The starting design is a 67-residue minibinder with three helices, modelled against an adenylate kinase from Niastella. It sits with helix 2, helix 3 and its C-terminal tail against the enzyme.

Target sequence: MRMLIIGASGSGVTTLGEALSKELAIPYFDADYYYWEKTDPPFQVRREPGKRDQQLAEDLNKEAHWIVGGSLDSWGHFLKEQYNLIVYLWLPREIRATRLVNREKVRYGEVISPSSQEFIDWALSYDDSNQPGRNKKRHEQWLQTLNCPVLRIEGAVEVAEKVERVIQKIKG

Starting binder: GLSPEELEAAVEEHRARLEVLAKERGASQEQVEIAVHMAKKRLQSGSITSASDVSDEEMAGFLDRLH

Predicted structure:
Amino acid sequence: MRMLIIGASGSGVTTLGEALSKELAIPYFDADYYYWEKTDPPFQVRREPGKRDQQLAEDLNKEAHWIVGGSLDSWGHFLKEQYNLIVYLWLPREIRATRLVNREKVRYGEVISPSSQEFIDWALSYDDSNQPGRNKKRHEQWLQTLNCPVLRIEGAVEVAEKVERVIQKIKG
Amino acid sequence: GLSPEELEAAVEEHRARLEVLAKERGASQEQVEIAVHMAKKRLQSGSITSASDVSDEEMAGFLDRLH
């Protein structure tokens, strides 16, 4: 198994990835932990692109099976041909908004900085096909270029049901 | 609000600064276009009124998050 979980920021990628990791006994890798240097607080210092790509590739090569989650459609092109299942997650903007605000507060404190607000605003426009960068239309187009199965889970589905659907897809 | 000419000038000033920062930080041209798009929205809404309202540190921090 070489699984990628993708979706908009705030769509529940990490939550599903960790739940699947526990259920299947397959290691989960968070792409953001490779994108950033390990700092306290986290997510402050961007990792050099060559180093992040090498480190992720080395860690995945040590495992016979793996689950990775995050924006690897944008910066993880070296993995494109390795996936044998993609799980695509989508949630309505209103649900993603609450999650994104809470996540920024947990990471950076109760006061939302101008740069955090700018990021939230960009991430919340995911469903707008005219937004540059990561948007729903661009993800759909990227998924069409893949040669592996894509499981789509859209809407406020319980994590346990998401896990069940992924397990059924693996078996079928 | 800004006149059309003032808006275009402010957007191009943001672009020029973002391109310098992107080269220094290894950000892609796509990341620059996203950041310019968002800066234009802030200028149009009045959240900022000129390129000088945004520091280089703020611009660089946003570029890093666009992945």

Helices 2 and 3 meet the target helix carrying Glu118, Phe119 and Trp122, while the binder's C-terminal end reaches target Tyr35, Trp36 and Arg46. All structures and outcomes here are computational predictions rather than experimental measurements. Each mutant is made from, and compared with, the parent sequence, meaning the best binder so far.

The first mutant combines p.Gly26Trp and p.Asp64Trp. Loop residue Gly26 only grazes target Arg46, while Asp64, in helix 3, forms a salt bridge with that arginine and contacts target Tyr35 and Trp36. The pair ranks worse. No reliable binding mode emerges, and either the lost charge or the added bulk could be responsible.

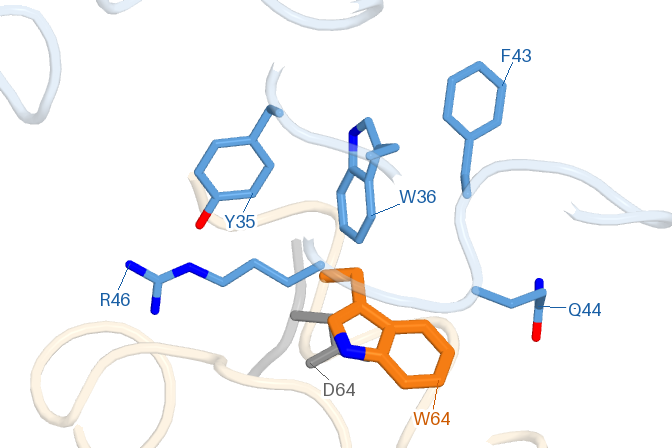
The p.Asp64Trp site by target Tyr35, Trp36 and Arg46, with old side chain gray, new one orange and target residues blue. Here and below, any dashes link polar atoms that lie close in one sampled model; the text follows the consensus of the predictions, so the two can differ.

Next come p.Glu58Ala and p.Arg65Glu, both in helix 3. Glu58 rests against target Pro114, near the like-charged Glu118. Arg65 pairs with target Glu104 and lies against Trp36 and Phe119. This mutant is expected to be a weaker binder. Its placement is uncertain, but putting an acid opposite Glu104 plausibly contributes.

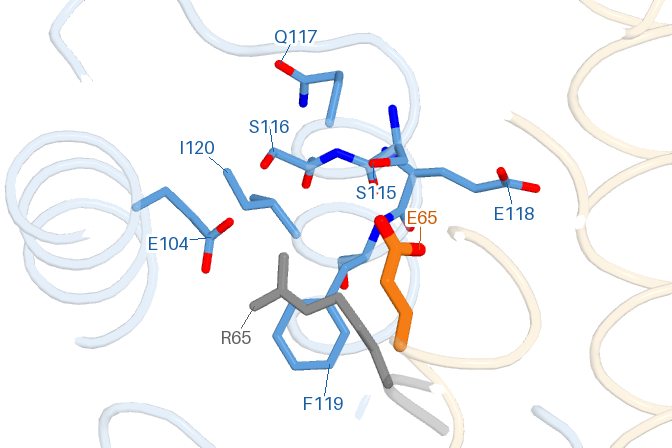
The p.Arg65Glu side chain, overlaid on the parent's pose, near target Glu104 and Phe119.

In the tail, p.Leu66Arg replaces a leucine that leans on target Trp122. The calculation disfavors it. It cannot settle on a pose, perhaps because a long, charged side chain suits this aromatic surface less than a compact hydrocarbon does.

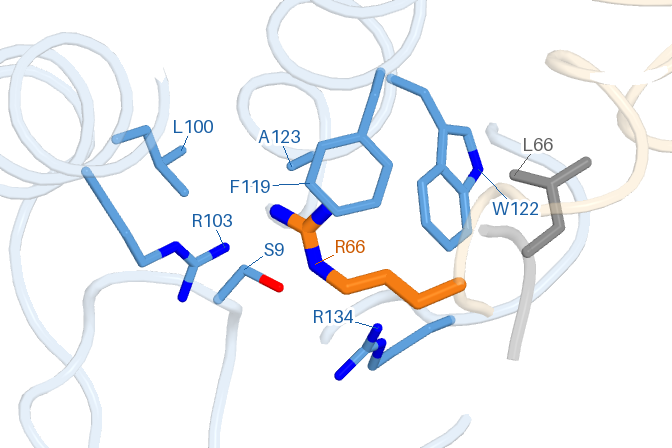
The p.Leu66Arg side chain, overlaid on the parent's pose, near target Phe119 and Trp122.

With p.Lys41Gln, the change is to a helix 2 lysine that just brushes target Ser125. The ranking is about the same, although the mutant's pose is too doubtful to interpret. The parent sequence is kept.

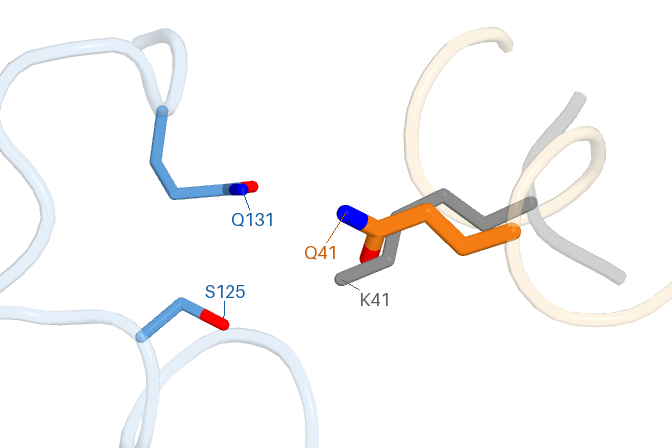
The p.Lys41Gln site beside target Ser125 and Gln131.

Another mutant pairs p.Gln31His with p.Gly61Ala. Gln31, in helix 2, scarcely reaches target Tyr35, and Gly61, in helix 3, has no consistent partner. Together they are expected to enhance affinity, and this becomes the parent sequence. His31 hydrogen bonds to target Arg46, and Ala61 lightly touches target Ser115. Arg46 also trades its backbone hydrogen bond with binder Arg25 for ones with Leu63 and Leu66, while binder Arg65 gains contact with target Tyr108. The new hydrogen bonding may help, as may alanine's greater helix propensity, but the two mutations cannot be separated.

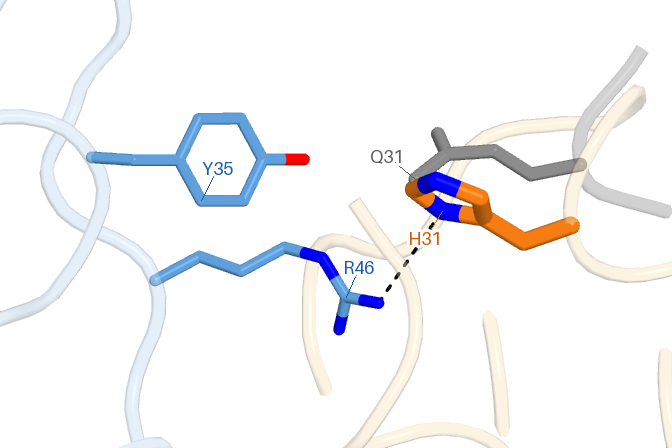
The p.Gln31His site with target Tyr35 and Arg46.

The mutations p.Met38Phe and p.Leu66Tyr introduce two aromatic rings. Met38, in helix 2, lies across target Glu118, Asp121 and Trp122, and Leu66 shares that tryptophan. The result ranks far worse. With no dependable pose to inspect, crowding around Trp122 is only a guess.

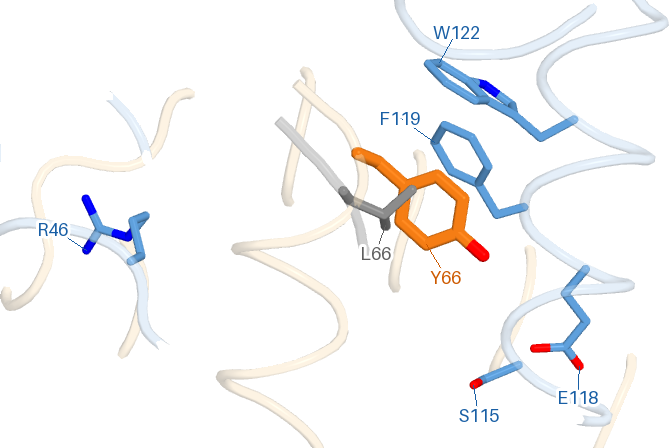
The p.Leu66Tyr site among target Arg46, Phe119 and Trp122.

Going smaller, p.Phe62Leu and p.Leu66Gly trim the helix 3 phenylalanine that sits against target Glu118 and Phe119, along with the leucine on Trp122. A much weaker binder is expected. The complex is no longer placed reliably, possibly because so much nonpolar surface is removed at once.

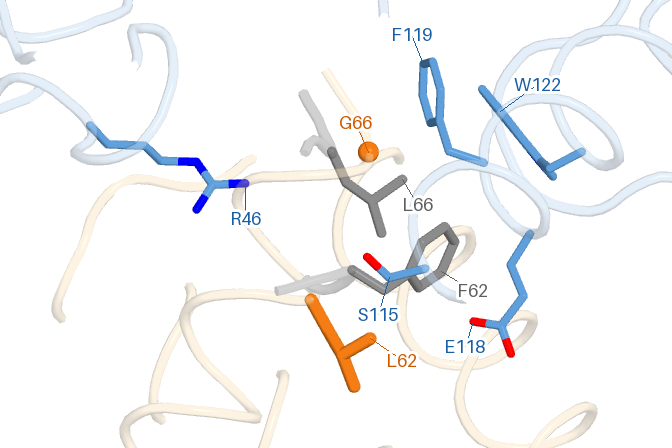
The p.Phe62Leu and p.Leu66Gly sites facing target Glu118, Phe119 and Trp122.

On helix 2, p.Met38Val and p.Arg42Glu alter the methionine on target Trp122 and the arginine that pairs with target Glu118. This combination is strongly disfavored by the calculation. No clear pose results. Valine has less reach, and Glu42 would turn an attraction into a repulsion, so either could hurt.

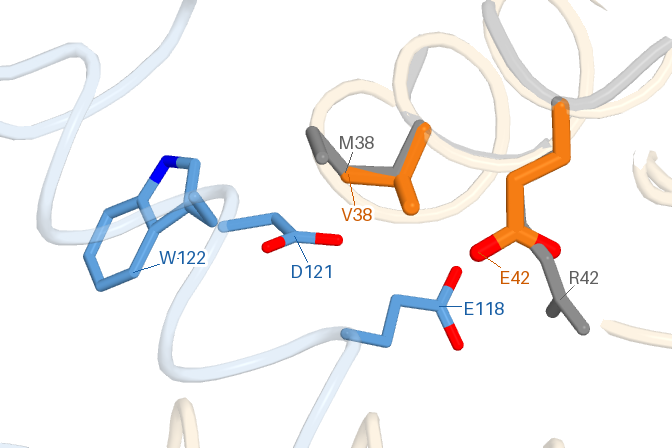
The p.Met38Val and p.Arg42Glu side chains, overlaid on the parent's pose, by target Glu118, Asp121 and Trp122.

The single mutation p.Met59Leu changes a helix 3 residue with no lasting target contact. It is expected to reduce affinity sharply, and the pose becomes uncertain. Interface contacts do not explain this, though the methionine may support the binder's own fold.

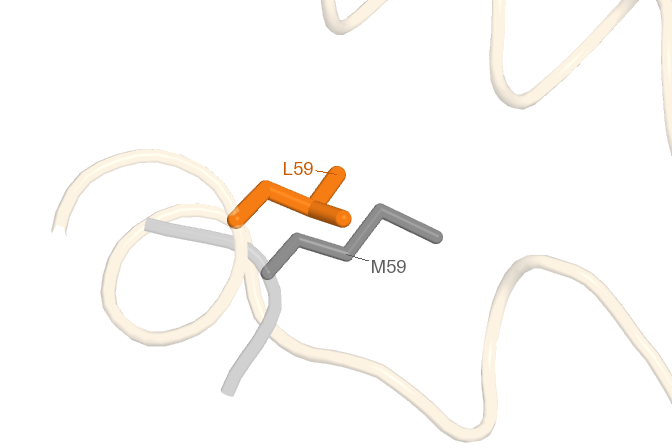
The p.Met59Leu site, with no target residue close enough to draw.

Then there is p.Ala39Asn with p.Leu63Trp. Ala39, in helix 2, just reaches target Glu118, and Leu63, in helix 3, bonds to target Arg46 through its backbone. The mutant ranks much worse and lacks a trustworthy pose. A bulky tryptophan might disturb the end of helix 3, and asparagine is a poor helix former, but neither is tested alone.

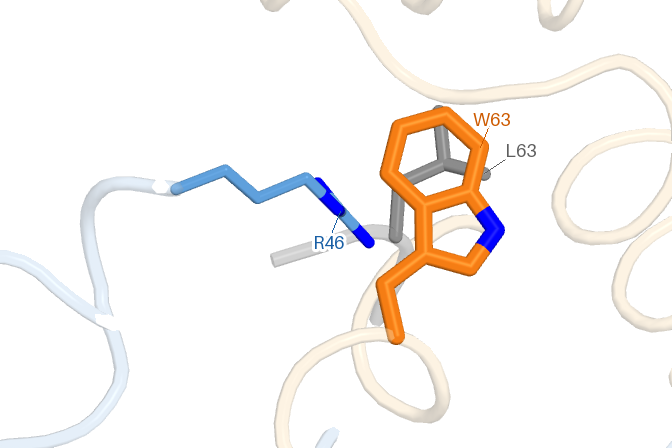
The p.Leu63Trp side chain, overlaid on the parent's pose, near target Arg46.

Combining p.Met38Ile with p.Ala61Gly changes the methionine on target Trp122 and restores glycine where alanine skims target Ser115. Binding is expected to be far weaker, with no well-defined complex. Branched isoleucine may fit less well than flexible methionine, although the reversion could share the blame.

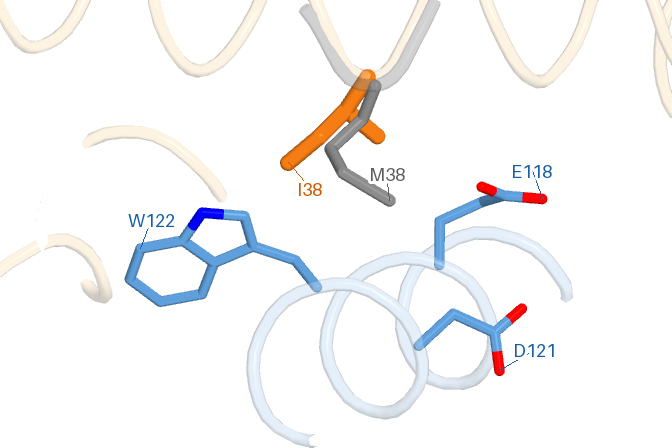
The p.Met38Ile site against target Glu118, Asp121 and Trp122.

Over in helix 1, p.Glu12Gln neutralizes a residue with no regular target partner. It ranks essentially level with the parent sequence, which stays. Gln12 makes no steady contact either. Target Arg46 loses its bonds to binder His31, Leu63 and Leu66 and regains the one to Arg25, suggesting that this network has comparable alternative arrangements.

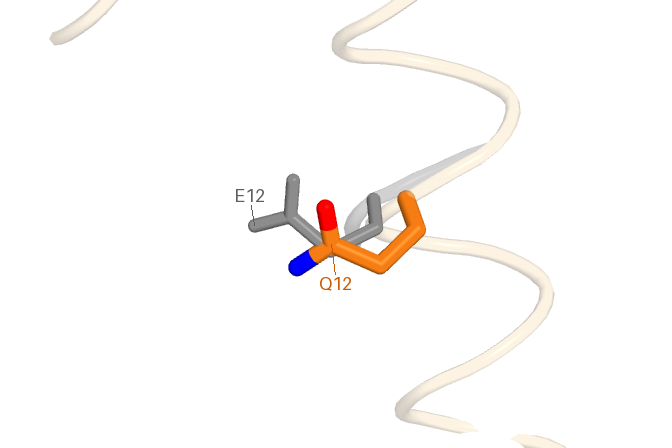
The p.Glu12Gln site, with no target residue in drawing range.

With p.Arg65Phe, a ring replaces the arginine that pairs with target Glu104 and lies along Tyr108 and Phe119. The calculation disfavors this heavily and yields no secure pose. Phenylalanine could offer packing, but it cannot supply the salt bridge.

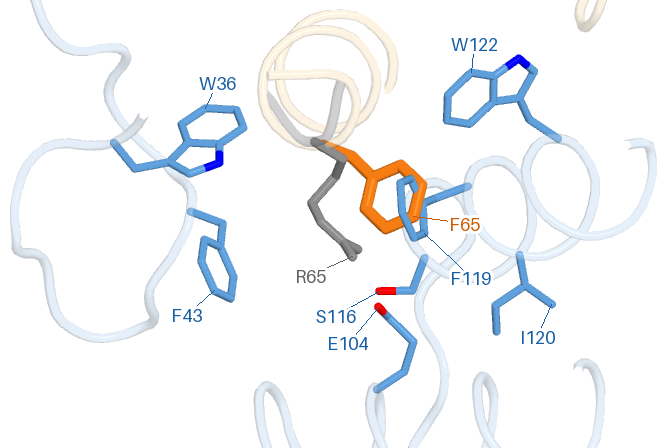
The p.Arg65Phe side chain, overlaid on the parent's pose, near target Glu104 and Phe119.

At the C terminus, p.Leu66Lys comes with p.His67Tyr. Leu66 covers target Trp122, while His67 hydrogen bonds to target Asp32 and Arg134 and nestles against Tyr35 and Trp36. A large drop in affinity is expected. The pose is unresolved, but lysine may share arginine's drawback at position 66, and tyrosine may not reproduce histidine's bonding geometry.

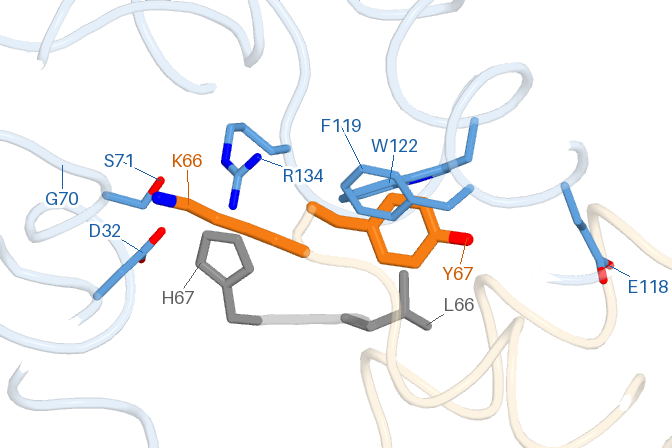
The p.Leu66Lys and p.His67Tyr side chains, overlaid on the parent's pose, near target Asp32, Trp122 and Arg134.

The mutation p.Phe62Tyr adds a hydroxyl to the ring that contacts target Glu118 and Phe119. This mutant ranks far worse, and its placement is unreliable. The site may have neither room nor a partner for a polar tip.

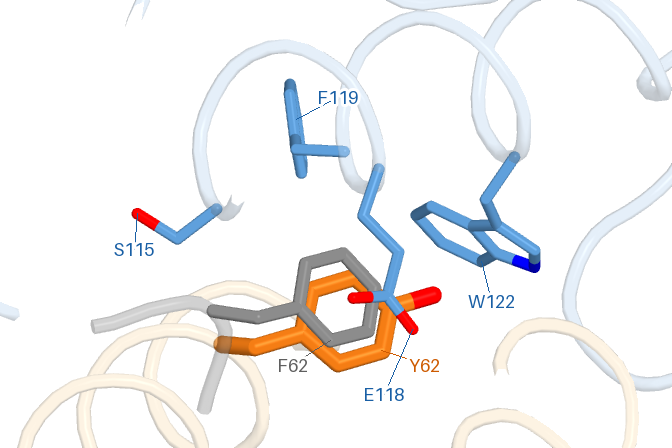
The p.Phe62Tyr site beside target Glu118 and Phe119.

Back on helix 2, p.Ala39Lys lengthens the alanine that hardly touches target Glu118. It is expected to be a much stronger binder and becomes the parent sequence. Lys39 lies along Glu118 and forms a salt bridge with it, joining binder Arg42. Lysine probably helps because it has both the reach and the positive charge that alanine and asparagine lack.

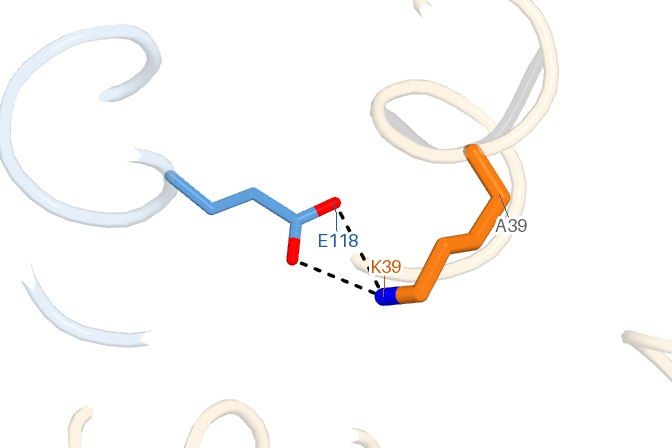
The p.Ala39Lys site with target Glu118.

The next mutant carries p.Met38Glu and p.Glu58Asn. Met38 spans target Glu118, Asp121 and Trp122, and Glu58 sits on target Pro114, close to Glu118. The calculation disfavors the pair. Glu38 still touches Trp122 but brings a negative charge next to Asp121, and Asn58 only skims Pro114 and Ser115. Binder Arg42 switches its salt bridge from Glu118 to Asp121. Lost packing and the new repulsion may outweigh any relief from removing the charge at 58.

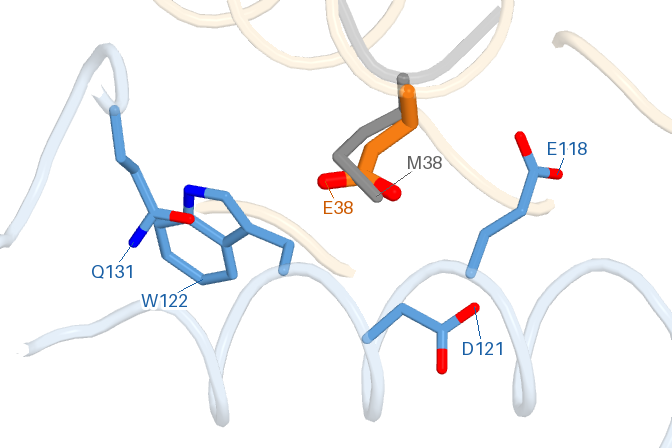
The p.Met38Glu site among target Glu118, Asp121 and Trp122.

In p.Arg65Tyr, the arginine engaging target Glu104, Tyr108 and Phe119 gives way to tyrosine. Affinity is expected to fall steeply. Tyr65 makes plenty of contact, hydrogen bonding to target Glu104 and Ser116 and resting against them, Ser115 and Phe119. However, the salt bridge and Tyr108 contact are gone, and binder His31 and Asp64 lose touch with target Arg46 and Gln44, respectively. Taken with the glutamate and phenylalanine mutants, this suggests that positive charge matters here.

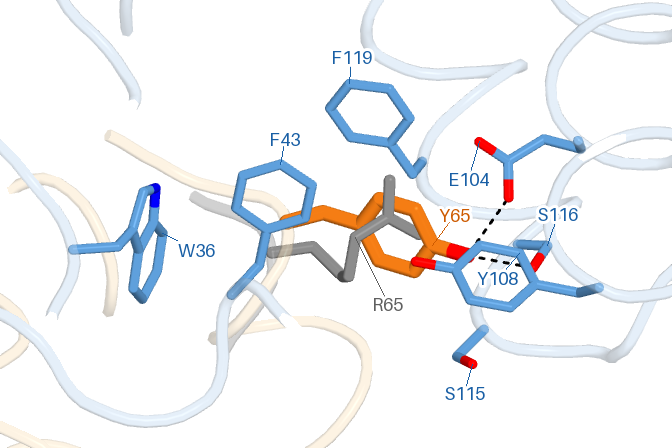
The p.Arg65Tyr site with target Glu104, Tyr108, Ser116 and Phe119.

The mutation p.Glu33Arg reverses the charge of a helix 2 residue that grazes target Pro132. The ranking hardly moves, and the parent sequence is retained. Arg33 makes the same glancing contact, so charge seems to matter little at this edge.

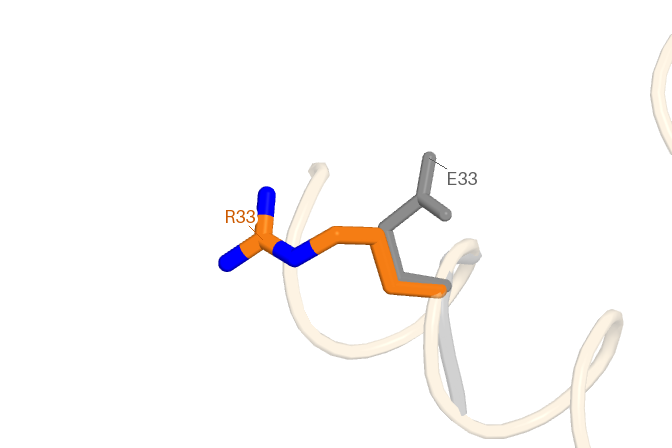
The p.Glu33Arg site, with no target residue near enough to show.

The best design overall carries p.Gln31His, p.Ala39Lys and p.Gly61Ala. It ranks far better than the start, and its interface is predicted with confidence.

Final binder: GLSPEELEAAVEEHRARLEVLAKERGASQEHVEIAVHMKKKRLQSGSITSASDVSDEEMAAFLDRLH

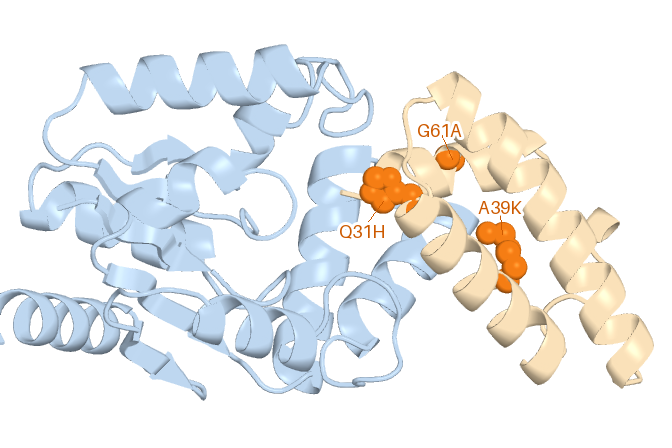
The final complex, with target pale blue, binder pale orange and mutated side chains as orange spheres.

For this target, the predictions favor nonpolar packing around its Phe119 and Trp122, flanked by positive charges. On the binder, that means Phe62 without a hydroxyl, a compact hydrophobe like Leu66, and probably flexible Met38, although position 38 is only ever changed alongside another. Long basic side chains suit the target's acids: Lys39 and Arg42 for Glu118, and Arg65 for Glu104.

The favored design also keeps His31 with Ala61, His67 against target Asp32 and Arg134, Ile34 on target Trp122 and Pro132, and Glu30 paired with target Arg138, though the last two are never varied. Binder positions 12, 33 and 41 tolerate the substitutions tried. The calculations argue against acids facing the target's acidic residues, aromatics at 65, charged or bulky residues at 66, and replacing Met59 merely because it makes no steady contact with the target.